One phenylalanine stands out in the binding site of this molluscan Bcl-2 family protein, its ring lying among nonpolar side chains where successive turns of a binder helix converge. The binder is a 69-residue helical miniprotein.

Target: MASKMQQPSAFFPTEEERKTQKDHLNTNDVANQGRLLLNSFIHDRMVRDGIINAPVVSDLQEPGTPCGPPMHHSREIARALRCIGDELDRDQKLQELVKKVPPEAERKTFYSVASQIFSDGVFNWGRVVALFYFAYKVCVKALDRVPLIRAIINLIVDIIRDKLAQWIIDRGGWEAIREYFGATWQQVAVVTGAGMAVAAGIYFYNKS

Starting binder: DDDDEDEYEKYLVVLFRYFLARIIARDDPDLREIAEDFRRRLAAADSPDEAFDASRDFLSRLREAARNQ

A model of the two together, with the target as the first chain:
Amino acid sequence: MASKMQQPSAFFPTEEERKTQKDHLNTNDVANQGRLLLNSFIHDRMVRDGIINAPVVSDLQEPGTPCGPPMHHSREIARALRCIGDELDRDQKLQELVKKVPPEAERKTFYSVASQIFSDGVFNWGRVVALFYFAYKVCVKALDRVPLIRAIINLIVDIIRDKLAQWIIDRGGWEAIREYFGATWQQVAVVTGAGMAVAAGIYFYNKS
Amino acid sequence: DDDDEDEYEKYLVVLFRYFLARIIARDDPDLREIAEDFRRRLAAADSPDEAFDASRDFLSRLREAARNQ
């Protein structure tokens, strides 16, 4: 019964940031929030995977890159994103395909791929997760070349802005990704064994 | 010359669609068979063209399933 809401002190918005979120999010706001999540995800995975001389988070973007408005639950979201990649890391066919992609991927090639994949008009959080994991795997291939890593990140952020941001806005912002992490989130992020047992029991009871 | 660029683009498309299929197979029971069929065809593919055809068919079946919902 304890109140556990804590506002991170580092996220108090400036007057400029308050103005950009005063009425509603726009696609640039969502893209900038996405950049924060993506940079954190990439950095955390590089450190976890033992990459020596991994770029620091500030190196992953140009100085002066705009911040997005603050978002609630950003740590939970970033943590959940890290866990999703674990199954994919063990998929040998997937890793074989990653090896065939050169690290010097051109902007037009990446954007062409994204345009084809999103041209069917289908949007869901799974495609967002796929973009994040793909970005990480390509960035690892570009180690020691920070400008190339920045270029890869900028392309993914542009795809988010151009193809996904309005859909994300329509669902209520990045915080809505928590719907996607439902059962997985209960297993990974929160819980004692009791919570997982309850969730599993409800699931199996409802399927019968 | 353009064949090399075309082959590279095909691998990128296959890679991204396979990421999607793995997420779908975990998350969506109604679409799981479509995603698993792609995975099986990709495992058996011996060329970039075969892999790309499998990925195109996967996307086509995914669109058809969405329209029938």

That ring is the target's Phe134, met by Leu12, Leu15 and Phe19 of the binder's first helix. Every target residue named here is numbered above 80, so lower numbers always belong to the binder. Each step makes one or more swaps in the incumbent, the best design so far, and is compared with it. All structures and binding effects are model predictions, and experiments might show something different.

## Step 1: Leu15, Arg17 and Phe19

Swapping Leu15 to Lys, Arg17 to Met and Phe19 to Asn is computed to be unfavorable, and the variant has no reliable pose. In the incumbent, Leu15 rests on the target's Leu94, Leu97, Val98 and Phe134, while Phe19 covers Leu94, Ala130, Tyr133 and Phe134. Arg17 only grazes Gln116. Placing a charge and an amide against so much hydrocarbon is the likely cost, though the swaps cannot be separated.

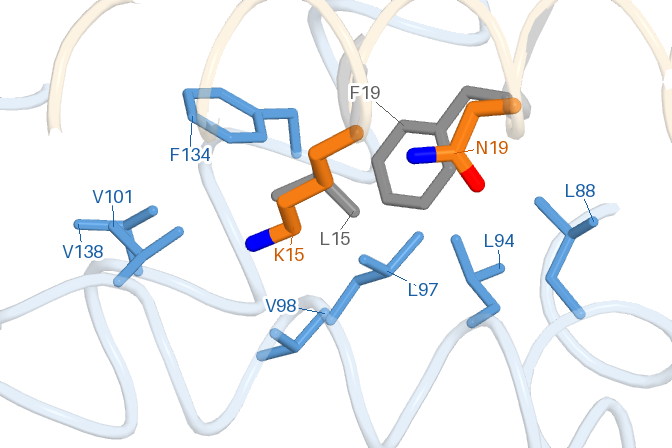
Leu15 to Lys and Phe19 to Asn, overlaid on the incumbent's pose near Leu94, Leu97 and Phe134, with old side chains gray, new ones orange and target residues blue. Each close-up shows one of several predicted models, with close polar atoms joined by dashes; the discussion ignores those that don't recur across predictions.

## Step 2: Leu12 and Ile23

With Leu12 to Met and Ile23 to Lys, the design is predicted to bind worse and cannot be placed with confidence. Leu12 normally nestles among the target's Val101, Thr109, Val113 and Phe134, and Ile23 leans on Val129 and Tyr180. Methionine stays nonpolar but is more flexible, whereas lysine brings charge to a nonpolar contact. Either could contribute.

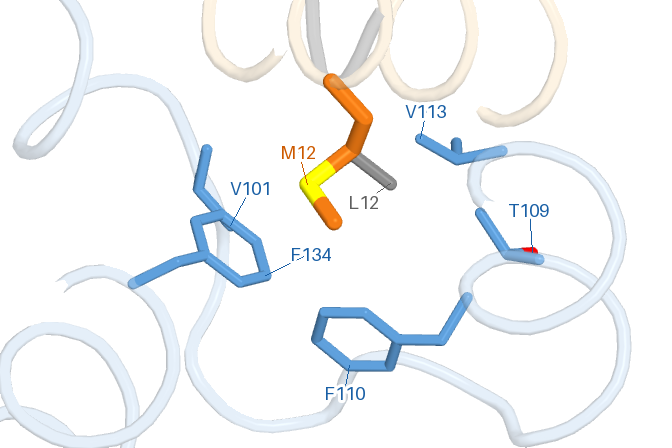
Leu12 to Met, overlaid on the incumbent's pose near Val101, Val113 and Phe134.

## Step 3: Ile23, Arg26 and Leu42

Ile23 to Arg, Arg26 to Asp and Leu42 to Pro give a predicted loss, with no dependable pose. Position 23 again takes a charge, and Arg26 trades its salt bridge with the target's Glu87 for probable repulsion. Proline, replacing a leucine that touches Lys93, may also disrupt the binder's second helix. The incumbent stays.

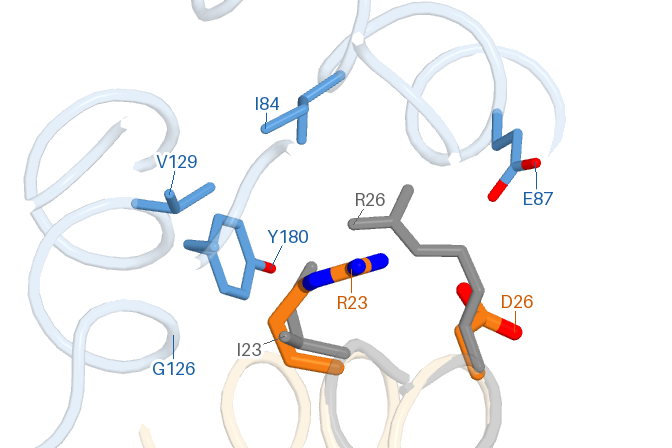
Ile23 to Arg and Arg26 to Asp, overlaid on the incumbent's pose near Glu87, Val129 and Tyr180.

## Step 4: Phe16

Phe16 to Glu makes the design less likely to bind, by the model, and leaves its placement uncertain. This swap comes alone, so the result belongs to it. The ring lies against the target's Ile117, Ala130 and Leu131, where a carboxylate would presumably shed its water without finding a compensating charge.

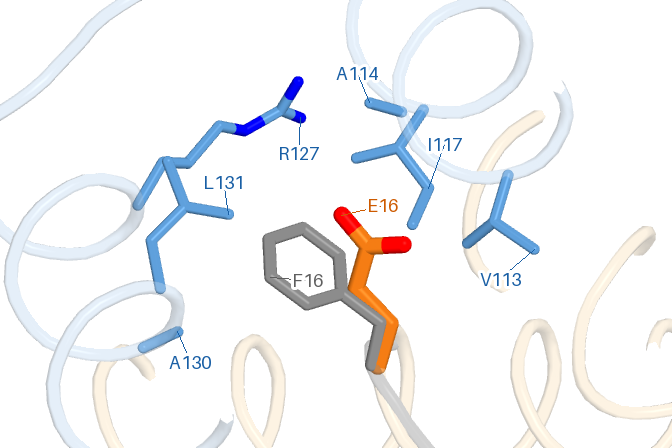
Phe16 to Glu, overlaid on the incumbent's pose near Ile117, Ala130 and Leu131.

## Step 5: Tyr11 and Ser47

Tyr11 to Trp and Ser47 to Thr yield a predicted gain, and both are carried forward. Tyr11 touches the target's Lys100, while the broader tryptophan also reaches Leu97. Loop position 47 makes no lasting contact either way, so the added nonpolar coverage is the likelier explanation, though it is not isolated. Elsewhere, Phe16 picks up Phe134, Glu9 loses its hydrogen bond to Gln116, and Ile23 leaves Tyr180.

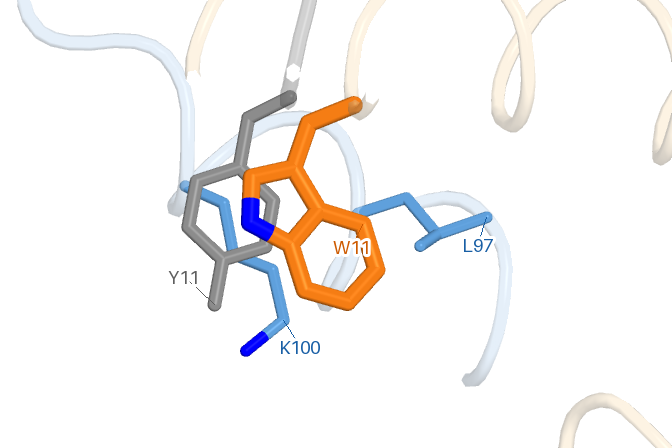
Tyr11 to Trp beside the target's Leu97 and Lys100.

## Step 6: Glu9 and Phe19

The pair Glu9 to Lys and Phe19 to Lys is computed to be strongly unfavorable, and no trustworthy pose emerges. In this incumbent, Glu9 lies against the target's Thr109 and Val113, while Phe19 only brushes Leu88 and Ala130. Those light contacts hardly explain the size of the loss, but lysine at 19 would face the nonpolar patch that phenylalanine covers in the starting design.

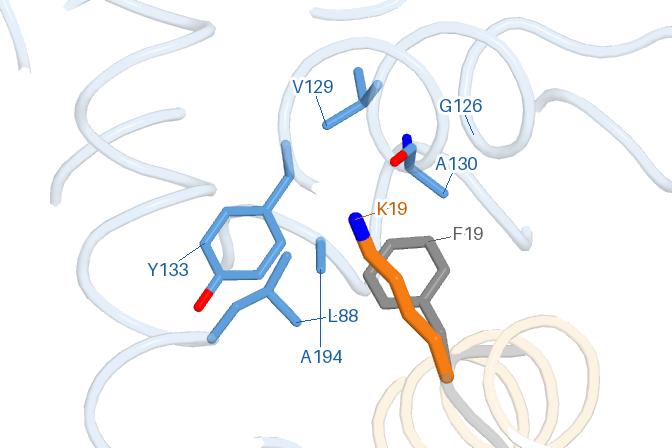
Phe19 to Lys, overlaid on the incumbent's pose near Leu88, Ala130 and Tyr133.

## Step 7: Leu15, Tyr18 and Ile23

A large predicted loss follows Leu15 to Phe, Tyr18 to Val and Ile23 to Ala, with the pose unresolved. Phenylalanine may be too bulky for the space Leu15 fills among the target's Leu97, Val98 and Phe134. Valine probably cannot span Asp91, Lys93, Leu94 and Leu97 as Tyr18 does. Ile23 has no stable contact here to lose. All the new side chains are nonpolar, which suggests that shape matters too.

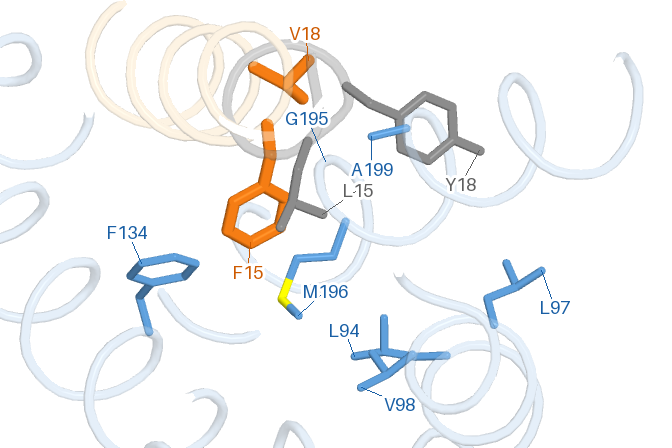
Leu15 to Phe and Tyr18 to Val, shown with the target's Leu94, Leu97, Val98 and Phe134.

## Step 8: Leu15, Arg22 and Leu42

Combining Leu15 to Phe, Arg22 to Glu and Leu42 to Gly makes binding far less likely, by the model, which finds no convincing placement. Besides the possible crowding at 15, Arg22's salt bridge with the target's Asp91 gives way to like charges. Glycine removes the side chain touching Lys93 and may loosen the second helix.

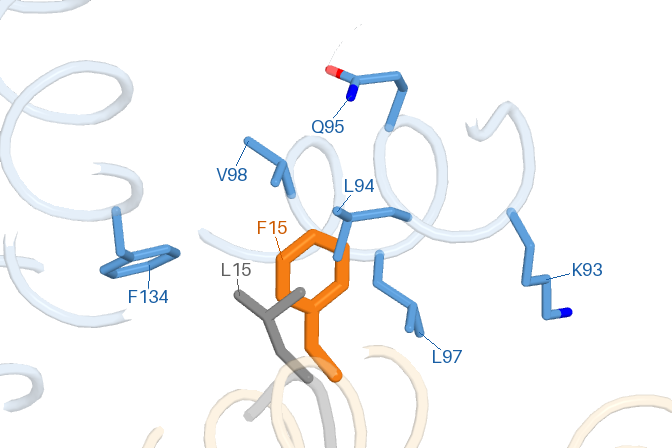
Leu15 to Phe, overlaid on the incumbent's pose near Leu94, Leu97, Val98 and Phe134.

## Step 9: Tyr18

Tyr18 to Lys, on its own, is predicted to bind much worse and gives no reliable pose. Lysine might seem a good partner for the target's Asp91, but the tyrosine also lies across Lys93, Leu94 and Leu97. A thin chain probably cannot replace that broad ring, and its charge would sit near Lys93.

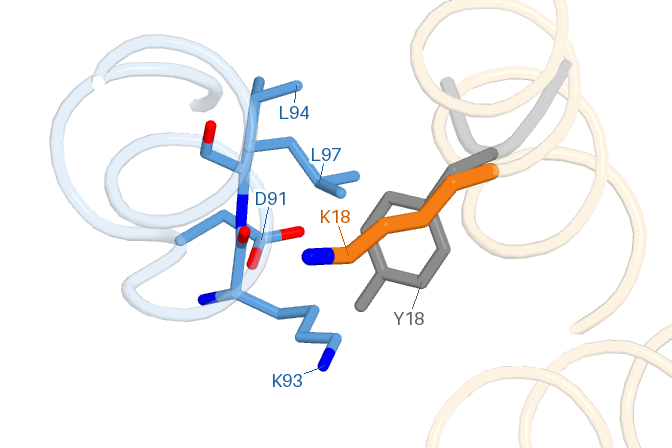
Tyr18 to Lys, overlaid on the incumbent's pose near Asp91, Lys93, Leu94 and Leu97.

## Step 10: Val14

Val14 to Ile is computed to be favorable, and the variant becomes the incumbent. Both side chains touch the target's Leu97, so the extra carbon may simply improve the fit. Other contacts appear too: Leu42 reaches Leu97, Tyr8 meets Glu104, and Arg26 forms a hydrogen bond with Tyr180.

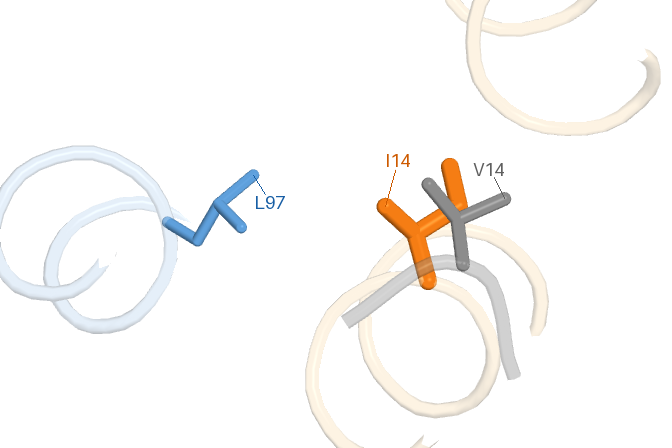
Val14 to Ile beside the target's Leu97.

## Step 11: Tyr8, Phe16 and Arg26

Tyr8 to Gln, Phe16 to Tyr and Arg26 to Val produce a large predicted loss. Gln8 keeps the target's Pro102 but gives up Val101, Glu104 and Thr109. Tyr16 retains Ile117 and Phe134, exchanging Val113 and Leu131 for Ala130. Val26 touches Trp185 and Val188, but forfeits arginine's contact with Ile84, salt bridge to Glu87 and hydrogen bond to Tyr180. The changes at 8 and 26 look the more costly.

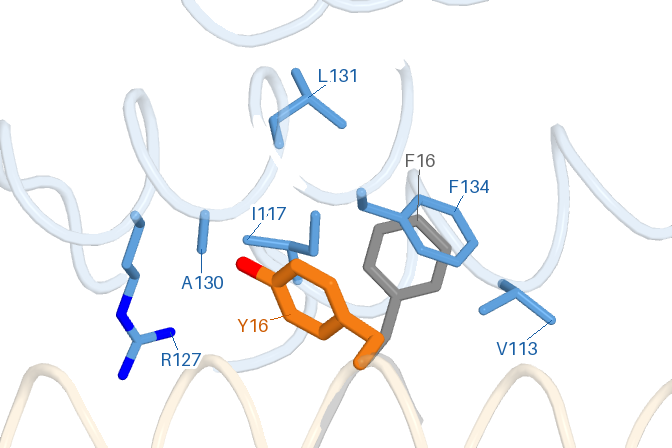
Phe16 to Tyr among the target's Val113, Ile117, Ala130, Leu131 and Phe134.

## Step 12: Asp27

After Asp27 to Ser, the design is predicted to bind worse. Aspartate rests against the target's Tyr180 and hydrogen-bonds to it, whereas the shorter serine scarcely reaches it in this design. Losing that bond is a plausible cause, although contacts also thin out around the binder's Tyr8, Leu12 and Leu15.

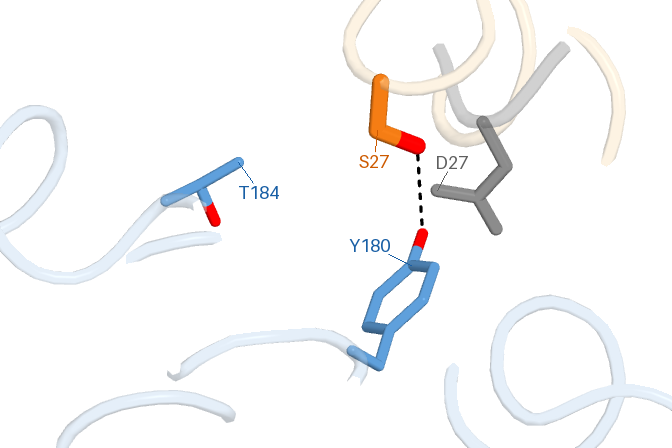
Asp27 to Ser near the target's Tyr180 and Thr184.

## Step 13: Tyr8, Phe16 and Phe19

Together, Tyr8 to Thr, Phe16 to Tyr and Phe19 to Ile bring a large predicted gain, and all enter the incumbent. Thr8 keeps the target's Pro102 and Thr109, trading Val101 and Glu104 for Ala105. Tyr16 has the same neighbors as in step 11, so that loss is hard to blame on tyrosine alone. Ile19 releases Leu88 but holds Leu94, Ala130, Tyr133 and Phe134, showing that this position need not be aromatic. A smaller residue there might let the helix settle better, but the contacts do not explain so large a gain.

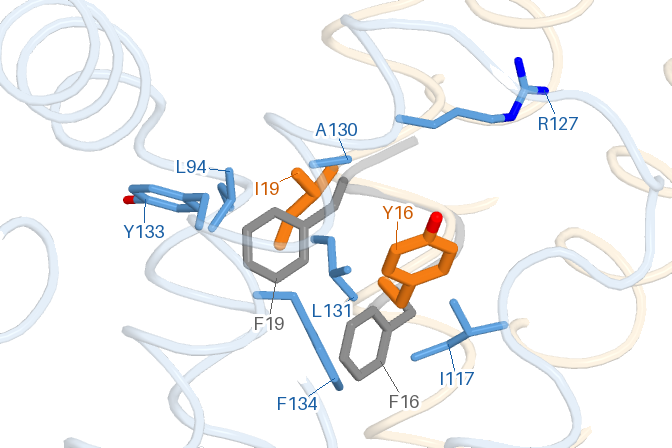
Phe16 to Tyr and Phe19 to Ile, with the target's Leu94, Ile117, Ala130, Tyr133 and Phe134.

## Step 14: Glu9, Asp27 and Asp28

With Glu9 to Ile, Asp27 to Ser and Asp28 to Trp, binding is more likely, by the model, and all are kept. Ile9 replaces hydrogen bonds to the target's Ser112 and Gln116 with packing against Ser112 and Val113. Asp28 has no lasting partner, but Trp28 reaches from its loop to Phe123, Gly126 and Tyr180. Unlike in step 12, Ser27 keeps the hydrogen bond to Tyr180, so its effect seems to depend on context. Arg17 also gains a salt bridge with Asp120. Added nonpolar contact plausibly helps, though no single swap can be credited.

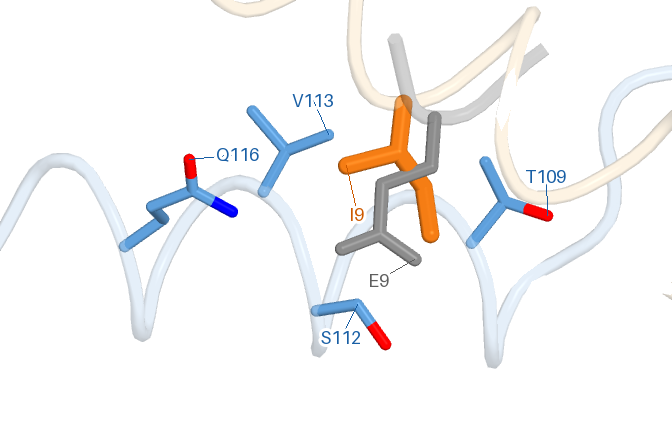
Glu9 to Ile beside the target's Thr109, Ser112, Val113 and Gln116.

## Step 15: Arg17, Leu31 and Leu42

The set Arg17 to Ser, Leu31 to Ala and Leu42 to Arg is computed to be unfavorable. Ser17 loses the salt bridge with the target's Asp120, and Ala31 no longer reaches Phe123. Position 42 is marginal either way, with leucine skimming Lys93 and Leu97 and arginine only Leu97. The shortened side chains offer the simpler explanation.

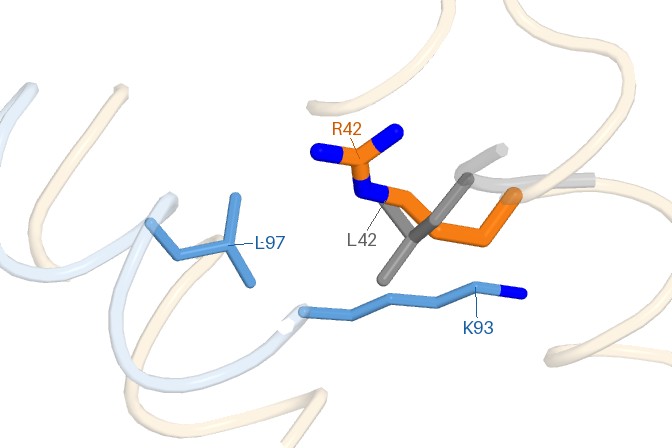
Leu42 to Arg near the target's Lys93 and Leu97.

## Step 16: Ile14, Arg26 and Leu42

The variant carrying Ile14 to Thr, Arg26 to Val and Leu42 to Met is predicted to bind far worse. Thr14 nearly lets go of the target's Leu97, and Val26 abandons Ile84 and the Glu87 salt bridge. Arg17 loses its bridge to Asp120 as well. Met42 makes fuller contact with Leu97, apparently too little to compensate.

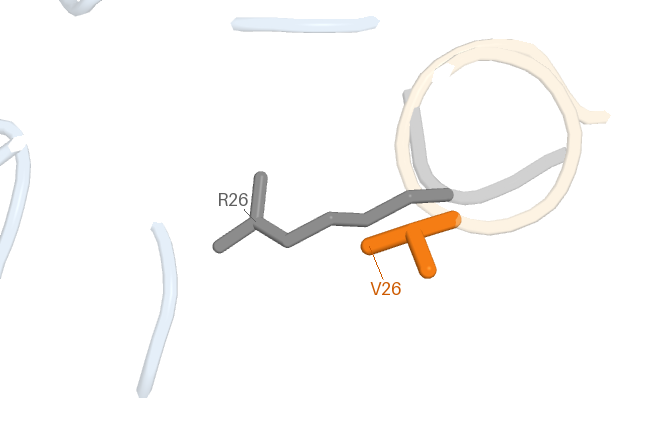
Arg26 to Val, with the old binder overlaid on the new pose and no target residue near enough to draw.

## Step 17: Tyr16, Tyr18 and Arg26

Tyr16 to Pro, Tyr18 to Ile and Arg26 to Asp amount to a large predicted loss, without a credible pose. Proline removes the ring against the target's Ile117, Ala130, Leu131 and Phe134, and may kink the helix. Isoleucine cannot supply Tyr18's hydrogen bond to Asp91, and aspartate would probably repel Glu87.

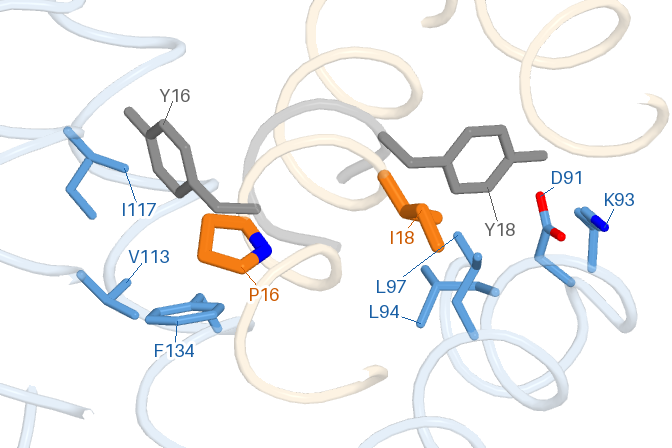
Tyr16 to Pro and Tyr18 to Ile, overlaid on the incumbent's pose near Asp91, Leu94, Ile117 and Phe134.

## What the predictions favor

The best design comes from step 14 and includes the swaps kept in steps 5, 10 and 13. It is predicted to bind far better than the start, with a confidently modelled interface.

Final binder: DDDDEDETIKWLVILYRYILARIIARSWPDLREIAEDFRRRLAAADTPDEAFDASRDFLSRLREAARNQ

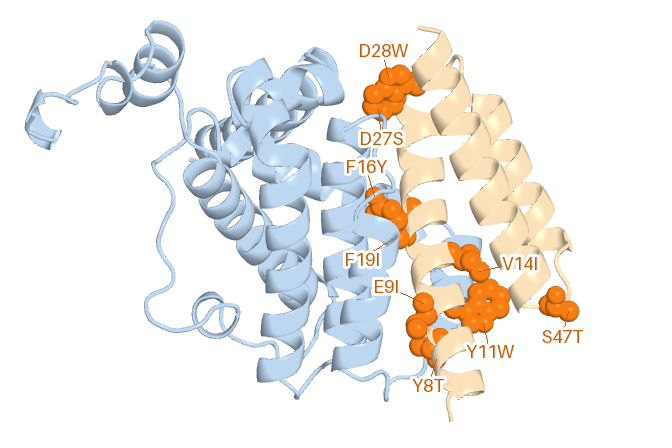
The final complex, with the target pale blue, the binder pale orange and side chains that differ from the start as orange spheres.

The predictions favor a nonpolar helix face around the target's Phe134: leucines at binder positions 12 and 15, an aromatic ring at 16 and isoleucine at 19, continued by Ile23. Tyr18 supplies both a broad ring and a hydrogen bond to Asp91. Along the edges, the favored design covers Leu97 with Trp11 and Ile14, Val113 with Ile9, and Phe123 with Trp28 and Leu31. Thr8 sits against Pro102, and Ser27 hydrogen-bonds to Tyr180.

The target's acidic residues appear to want arginines, with Arg22 at Asp91, Arg26 at Glu87, and Arg17 and the third helix's Arg63 at Asp120. Every variant that replaces Arg26 is a predicted loss, though other swaps always accompany it.

The clearest things to avoid, each tried alone, are glutamate at 16 and lysine at 18. Combined swaps also argue against charge at 15, 19 or 23, extra bulk at 15, acids facing the target's acids, and proline or glycine within the helices.